# Side-chain replacements in a minibinder against an Hsp20 family protein

The target is an Hsp20/alpha crystallin family protein from Candidatus Lokiarchaeota.

Target sequence: MALVENEKSKAMQESKTKEEQDEVYYRVFPDMRRRINYEDKKIFIEVSLPGVKKENITLKVLPTWFHLIGRRGHMEYSANQAFGAEVVPEKTKAKYDNGLLEITAYIRDPMDDAKEISL

Starting binder sequence: VEEEEEEELSALAFFRPKEFELFLEFELEQSRNKEDREILKEMLRILEEARLSPKKKRRIYKALFELIQDEPISFKELGEEIRKAIAAAQ

All structures and binding effects described here come from computation rather than measurement.

(1) Our model suggests that N33->A hinders recognition of the target. In a binder loop, N33 hydrogen-bonds to the backbone of target V24, which alanine's methyl group cannot do. The binder shifts and also loses hydrogen bonds to target T58 and E23, so the asparagine probably anchors its neighbours. The starting design remains the parent sequence, the best so far and the basis for the next trial.

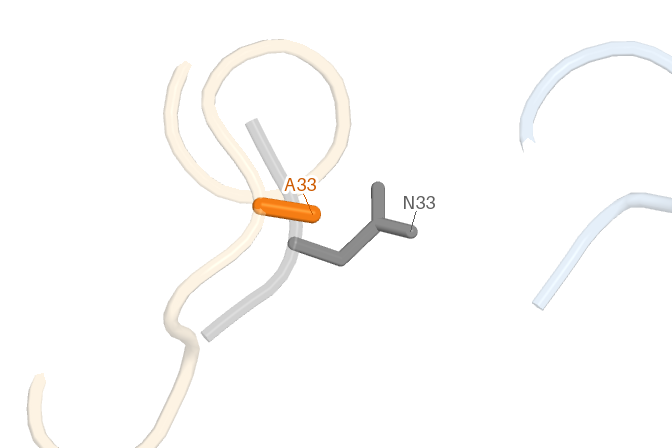
N33->A, with the old binder laid onto the new pose, the old side chain gray and the new one orange; target residues, blue in close-ups, are too distant to appear. In every panel, a dashed line is a polar contact in that particular model; the description keeps to bonds found in a majority of the models.

(2) If E19->L + F20->D were made, binding would probably be severely compromised. In binder helix 2, E19 lies against target L62, T64 and W65 and hydrogen-bonds to T64, while binder F20 has no lasting contact. The variant cannot be placed reliably on the target. Losing the glutamate's hydrogen bonds is a plausible cause, although either replacement could contribute.

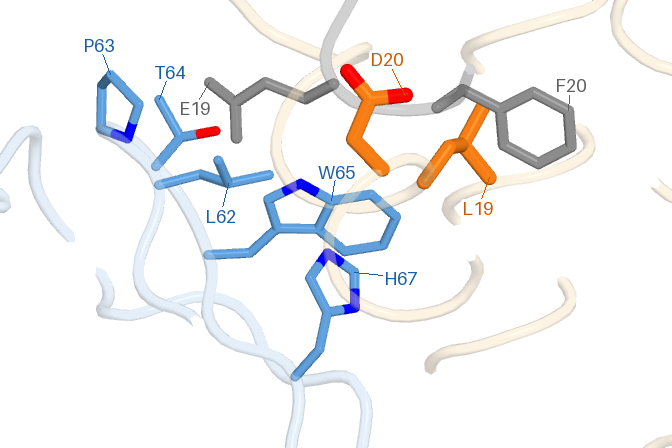
E19->L + F20->D, laid onto the earlier pose beside target L62, T64 and W65.

(3) On a quick pass, F23->N + I68->F seems to hurt predicted binding. Binder F23, in helix 2, rests against target H67 and N80; asparagine hydrogen-bonds to them instead and touches target W65. Binder position 68, in helix 4, only grazes the target before and after. Polar bonds may be a poor substitute for the ring's broad surface, but the two effects cannot be separated.

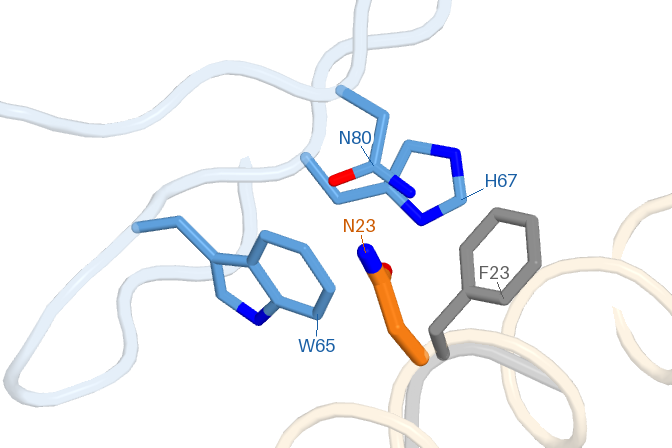
F23->N with target W65, H67 and N80.

(4) Our model suggests that F65->G enhances recognition of the target. Binder F65, in helix 4, leans on target W65, which glycine scarcely reaches. Binder E19 also loses contact with that tryptophan, but binder E27 gains a salt bridge to target R27, and binder P72 settles against target R27 and V28. Removing the bulky ring may let other surfaces fit better. This variant becomes the parent sequence.

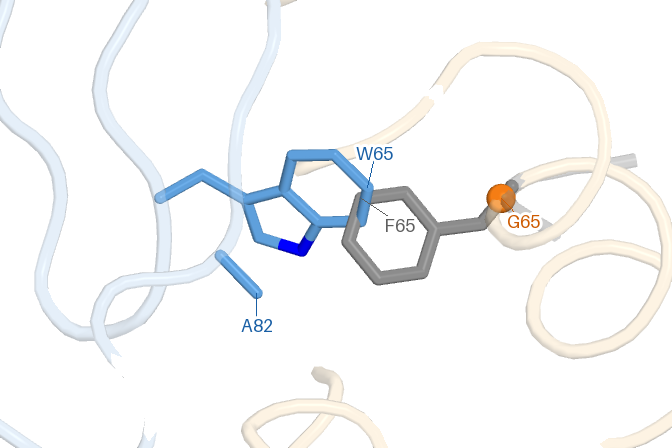
F65->G with target W65 and A82.

(5) If F26->H were made, binding would probably be greatly weakened. From binder helix 2, F26 covers the target strand residues T58, K60, H67 and I69. With histidine, no dependable binding arrangement emerges. The smaller, more polar ring is presumably ill suited to the nonpolar parts of these side chains.

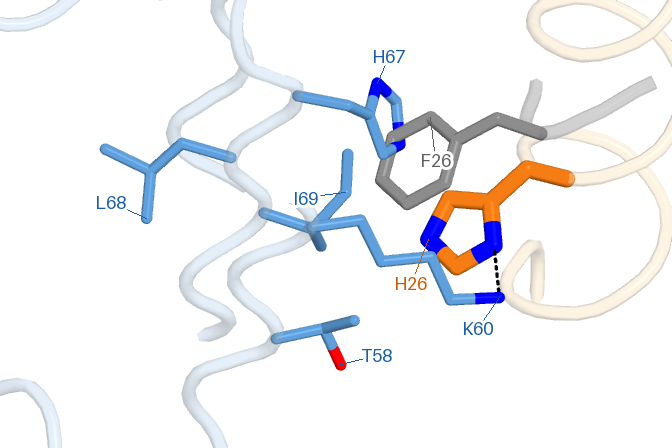
F26->H with target T58, K60, H67, L68 and I69.

(6) At first look, Q30->H + D70->G seems to help predicted binding. In binder helix 2, Q30 touches target T58 and I69 and hydrogen-bonds to target T58 and R71; histidine keeps only the packing against T58. Binder loop residue D70 hardly meets the target, whereas glycine makes a backbone hydrogen bond to target Q81, perhaps thanks to its flexibility. Binder F26 now also reaches target L68, though binder E27 loses its salt bridge. Neither replacement can be credited alone, and both enter the parent sequence.

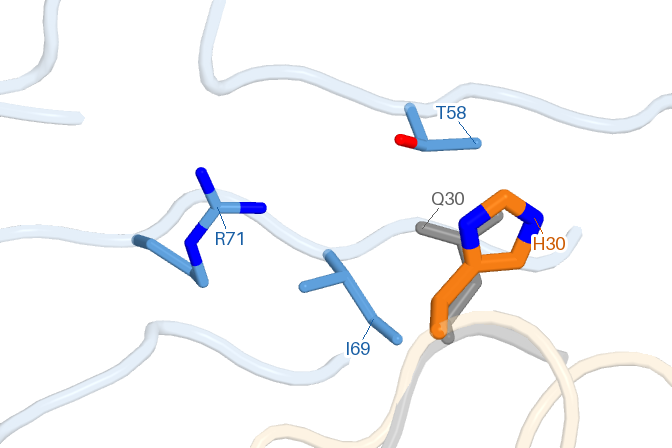
Q30->H with target T58, I69 and R71.

(7) Our model suggests that E19->I strongly hinders recognition of the target. Binder E19 sits against target L62 and W65 and hydrogen-bonds to target T64. Isoleucine offers nonpolar surface but no side-chain hydrogen bond, and the binder's placement becomes uncertain. This single replacement points to a need for the glutamate's polar tip.

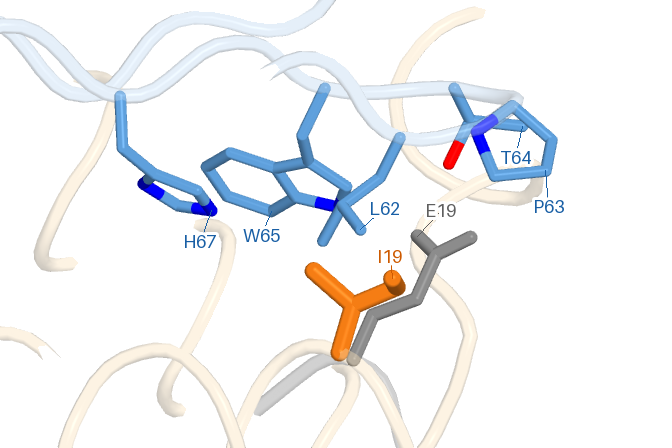
E19->I, laid onto the earlier pose beside target L62, T64 and W65.

(8) If F23->D were made, binding would probably be badly compromised. The binder ring that lies across target H67 and N80 gives way to a short carboxylate, which is costly to bury, and no credible complex is predicted. Together with trial 3, this suggests that the site prefers a large nonpolar group, although its own residues are polar.

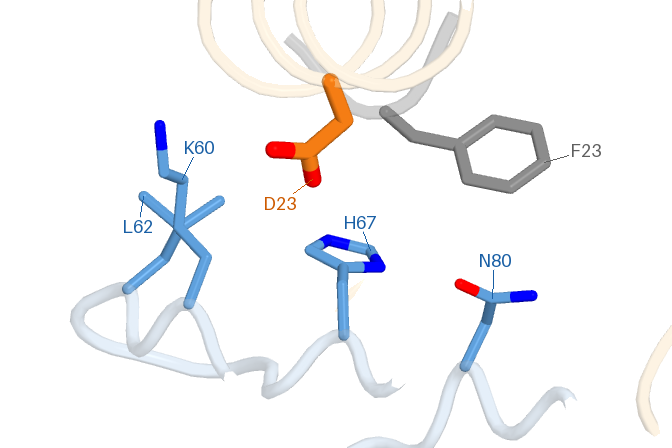
F23->D, laid onto the earlier pose beside target K60, L62, H67 and N80.

(9) On a quick pass, Y61->H seems binding-neutral in the model. Neither ring at this position in binder helix 4 keeps contact with the target, which may explain the tolerance. The binder moves and its Q69 gains a hydrogen bond to target Q81, with no clear benefit. The parent sequence keeps Y61.

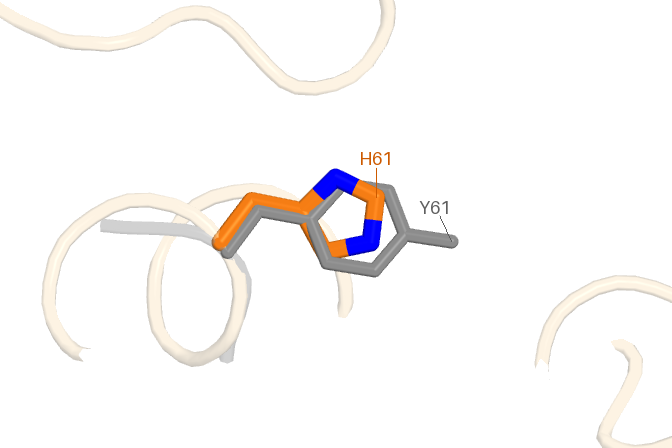
Y61->H, with no target residue near enough to be drawn.

(10) Our model suggests that I68->A greatly hinders recognition of the target. In the parent sequence, binder I68 now fits against target W65 and N80, whereas alanine only brushes N80. The binder shifts, and its F26 loses target L68. The branched side chain probably supports helix 4 against the target by filling space that a methyl group cannot.

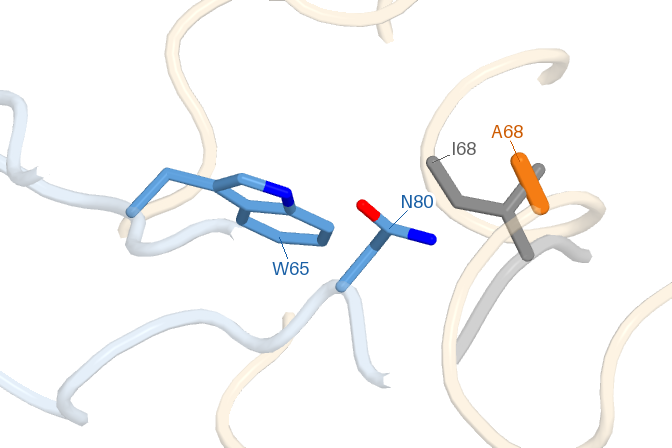
I68->A with target W65 and N80.

(11) If E6->D + Q69->W were made, binding would probably be compromised. In binder helix 1, E6 touches and hydrogen-bonds to target Y38, contacts that the shorter aspartate loses. Binder loop residue Q69 lies against target W65 and Q81 and hydrogen-bonds to the backbone of target A82. Tryptophan touches these residues but forfeits the bond, and the binder shifts. Either loss could matter.

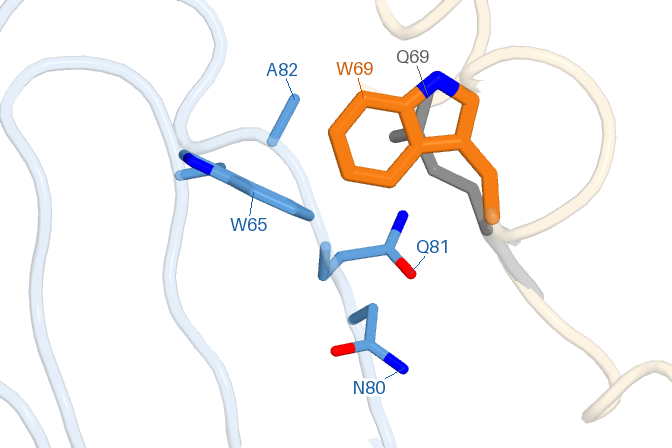
Q69->W with target W65, N80, Q81 and A82.

(12) At first look, E6->D + G70->L seems to hurt predicted binding. Binder position 6 again loses target Y38, and binder position 70 loses its backbone hydrogen bond to target Q81. New contacts from binder F14 and Q69 apparently do not compensate. Leucine may disfavor a loop shape that glycine allows, but E6->D could account for both this result and the previous one.

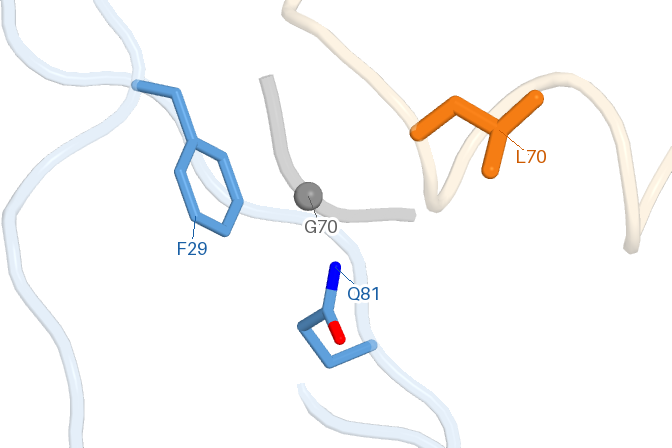
G70->L with target F29 and Q81.

(13) Our model suggests that R32->D severely hinders recognition of the target. Binder loop residue R32 lies close to target R71, so reversing its charge might look attractive. However, the arginine also rests against target V24 and R71, and its backbone hydrogen-bonds to that of V24. Aspartate only skims target D22 and R71, and the binder shifts. The long side chain's fit appears to outweigh the repulsion.

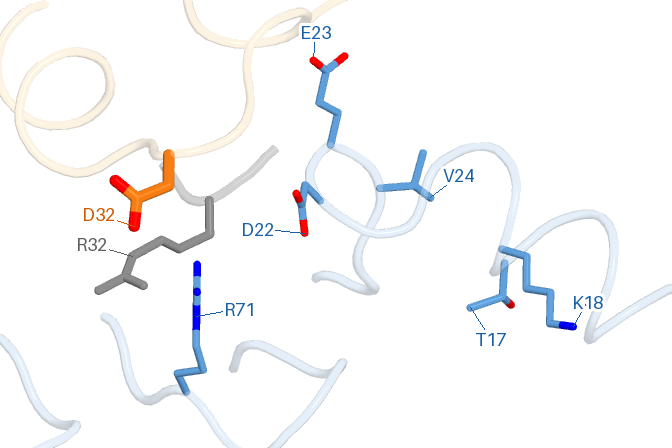
R32->D with target D22, E23, V24 and R71.

(14) If E19->K were made, binding would probably be sharply reduced. Lysine has a long nonpolar stem that might suit target L62 and W65, but its positive tip cannot accept a hydrogen bond from target T64. The binder has no well-defined placement, suggesting that length alone is insufficient here.

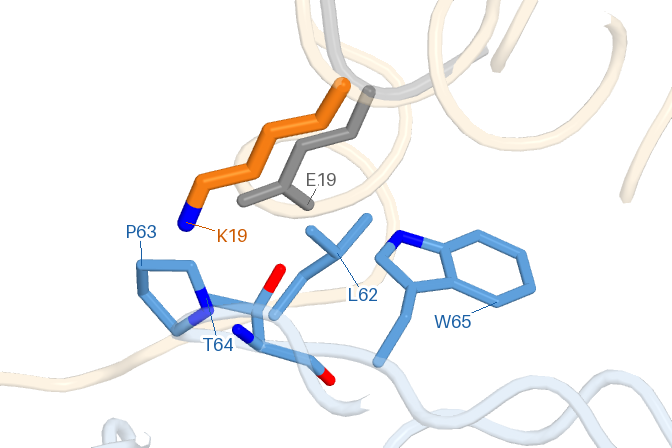
E19->K, laid onto the earlier pose beside target L62, P63, T64 and W65.

(15) On a quick pass, E19->T + D36->I seems to hurt predicted binding severely. Binder D36, in helix 3, only grazes target R27, while threonine at binder position 19 may be too short to bond to target T64. The variant cannot be positioned reliably. Earlier trials make E19->T the likelier cause, though D36->I may contribute.

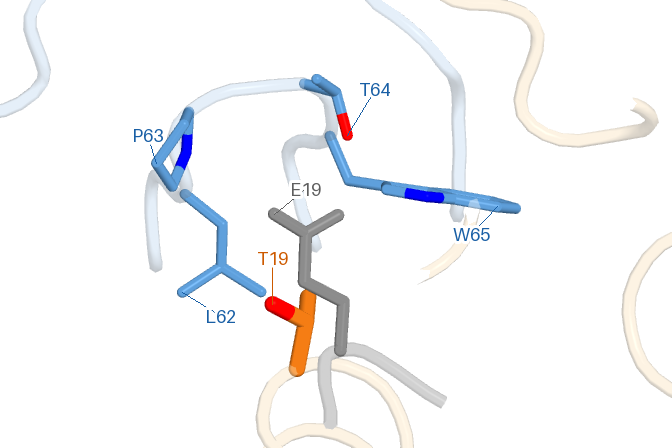
E19->T, laid onto the earlier pose beside target L62, P63, T64 and W65.

(16) Our model suggests that E27->H enhances recognition of the target. Binder E27, in helix 2, no longer has its salt bridge and sits near the like charge of target E76. Histidine fits against target I69 and N80 and hydrogen-bonds to N80, while binder E19 gains a hydrogen bond to the backbone of target W65. A largely neutral ring probably both relieves repulsion and improves the fit. The replacement joins the parent sequence.

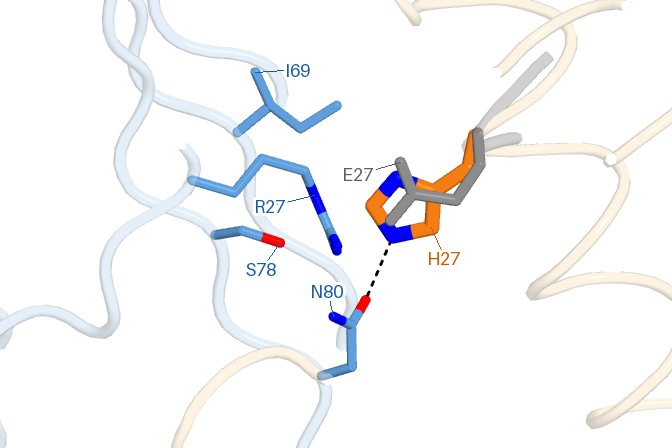
E27->H with target R27, I69, S78 and N80.

The best design overall carries E27->H + Q30->H + F65->G + D70->G. It is predicted to bind far better than the starting design, through a confidently modelled interface.

Final binder sequence: VEEEEEEELSALAFFRPKEFELFLEFHLEHSRNKEDREILKEMLRILEEARLSPKKKRRIYKALGELIQGEPISFKELGEEIRKAIAAAQ

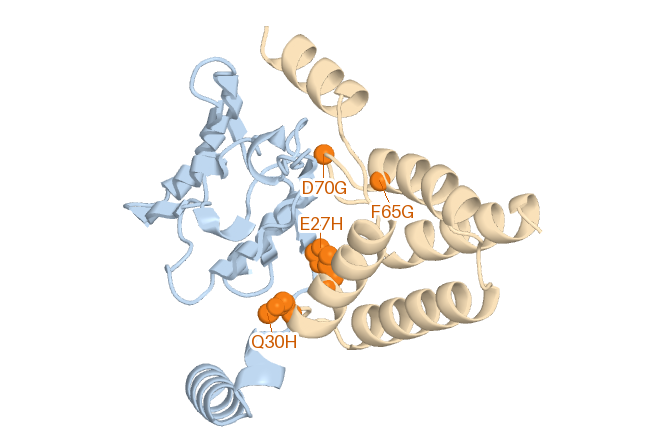
The final complex, with the target pale blue, the binder pale orange and the side chains that differ from the start as orange spheres.

Against this target, the predictions favor a binder whose helix 2 lies across the strands bearing target T58, H67, I69 and N80. That helix does best with large nonpolar rings at F23 and F26, a hydrogen-bonding ring at H27, and a glutamate at position 19 reaching target T64. In the following binder loop, the predictions favor the long R32 and the amide of N33, which engage target V24.

Near target W65 and N80 to A82, the predictions favor little bulk at binder position 65 but a substantial nonpolar side chain at I68. Binder Q69, G70 and H30 also appear useful, as may E6, although the evidence comes only from paired replacements. The changes to avoid are replacing binder E19, making F23 or F26 polar, trimming N33 or I68 to alanine, and sacrificing the contacts of R32 for a better charge match.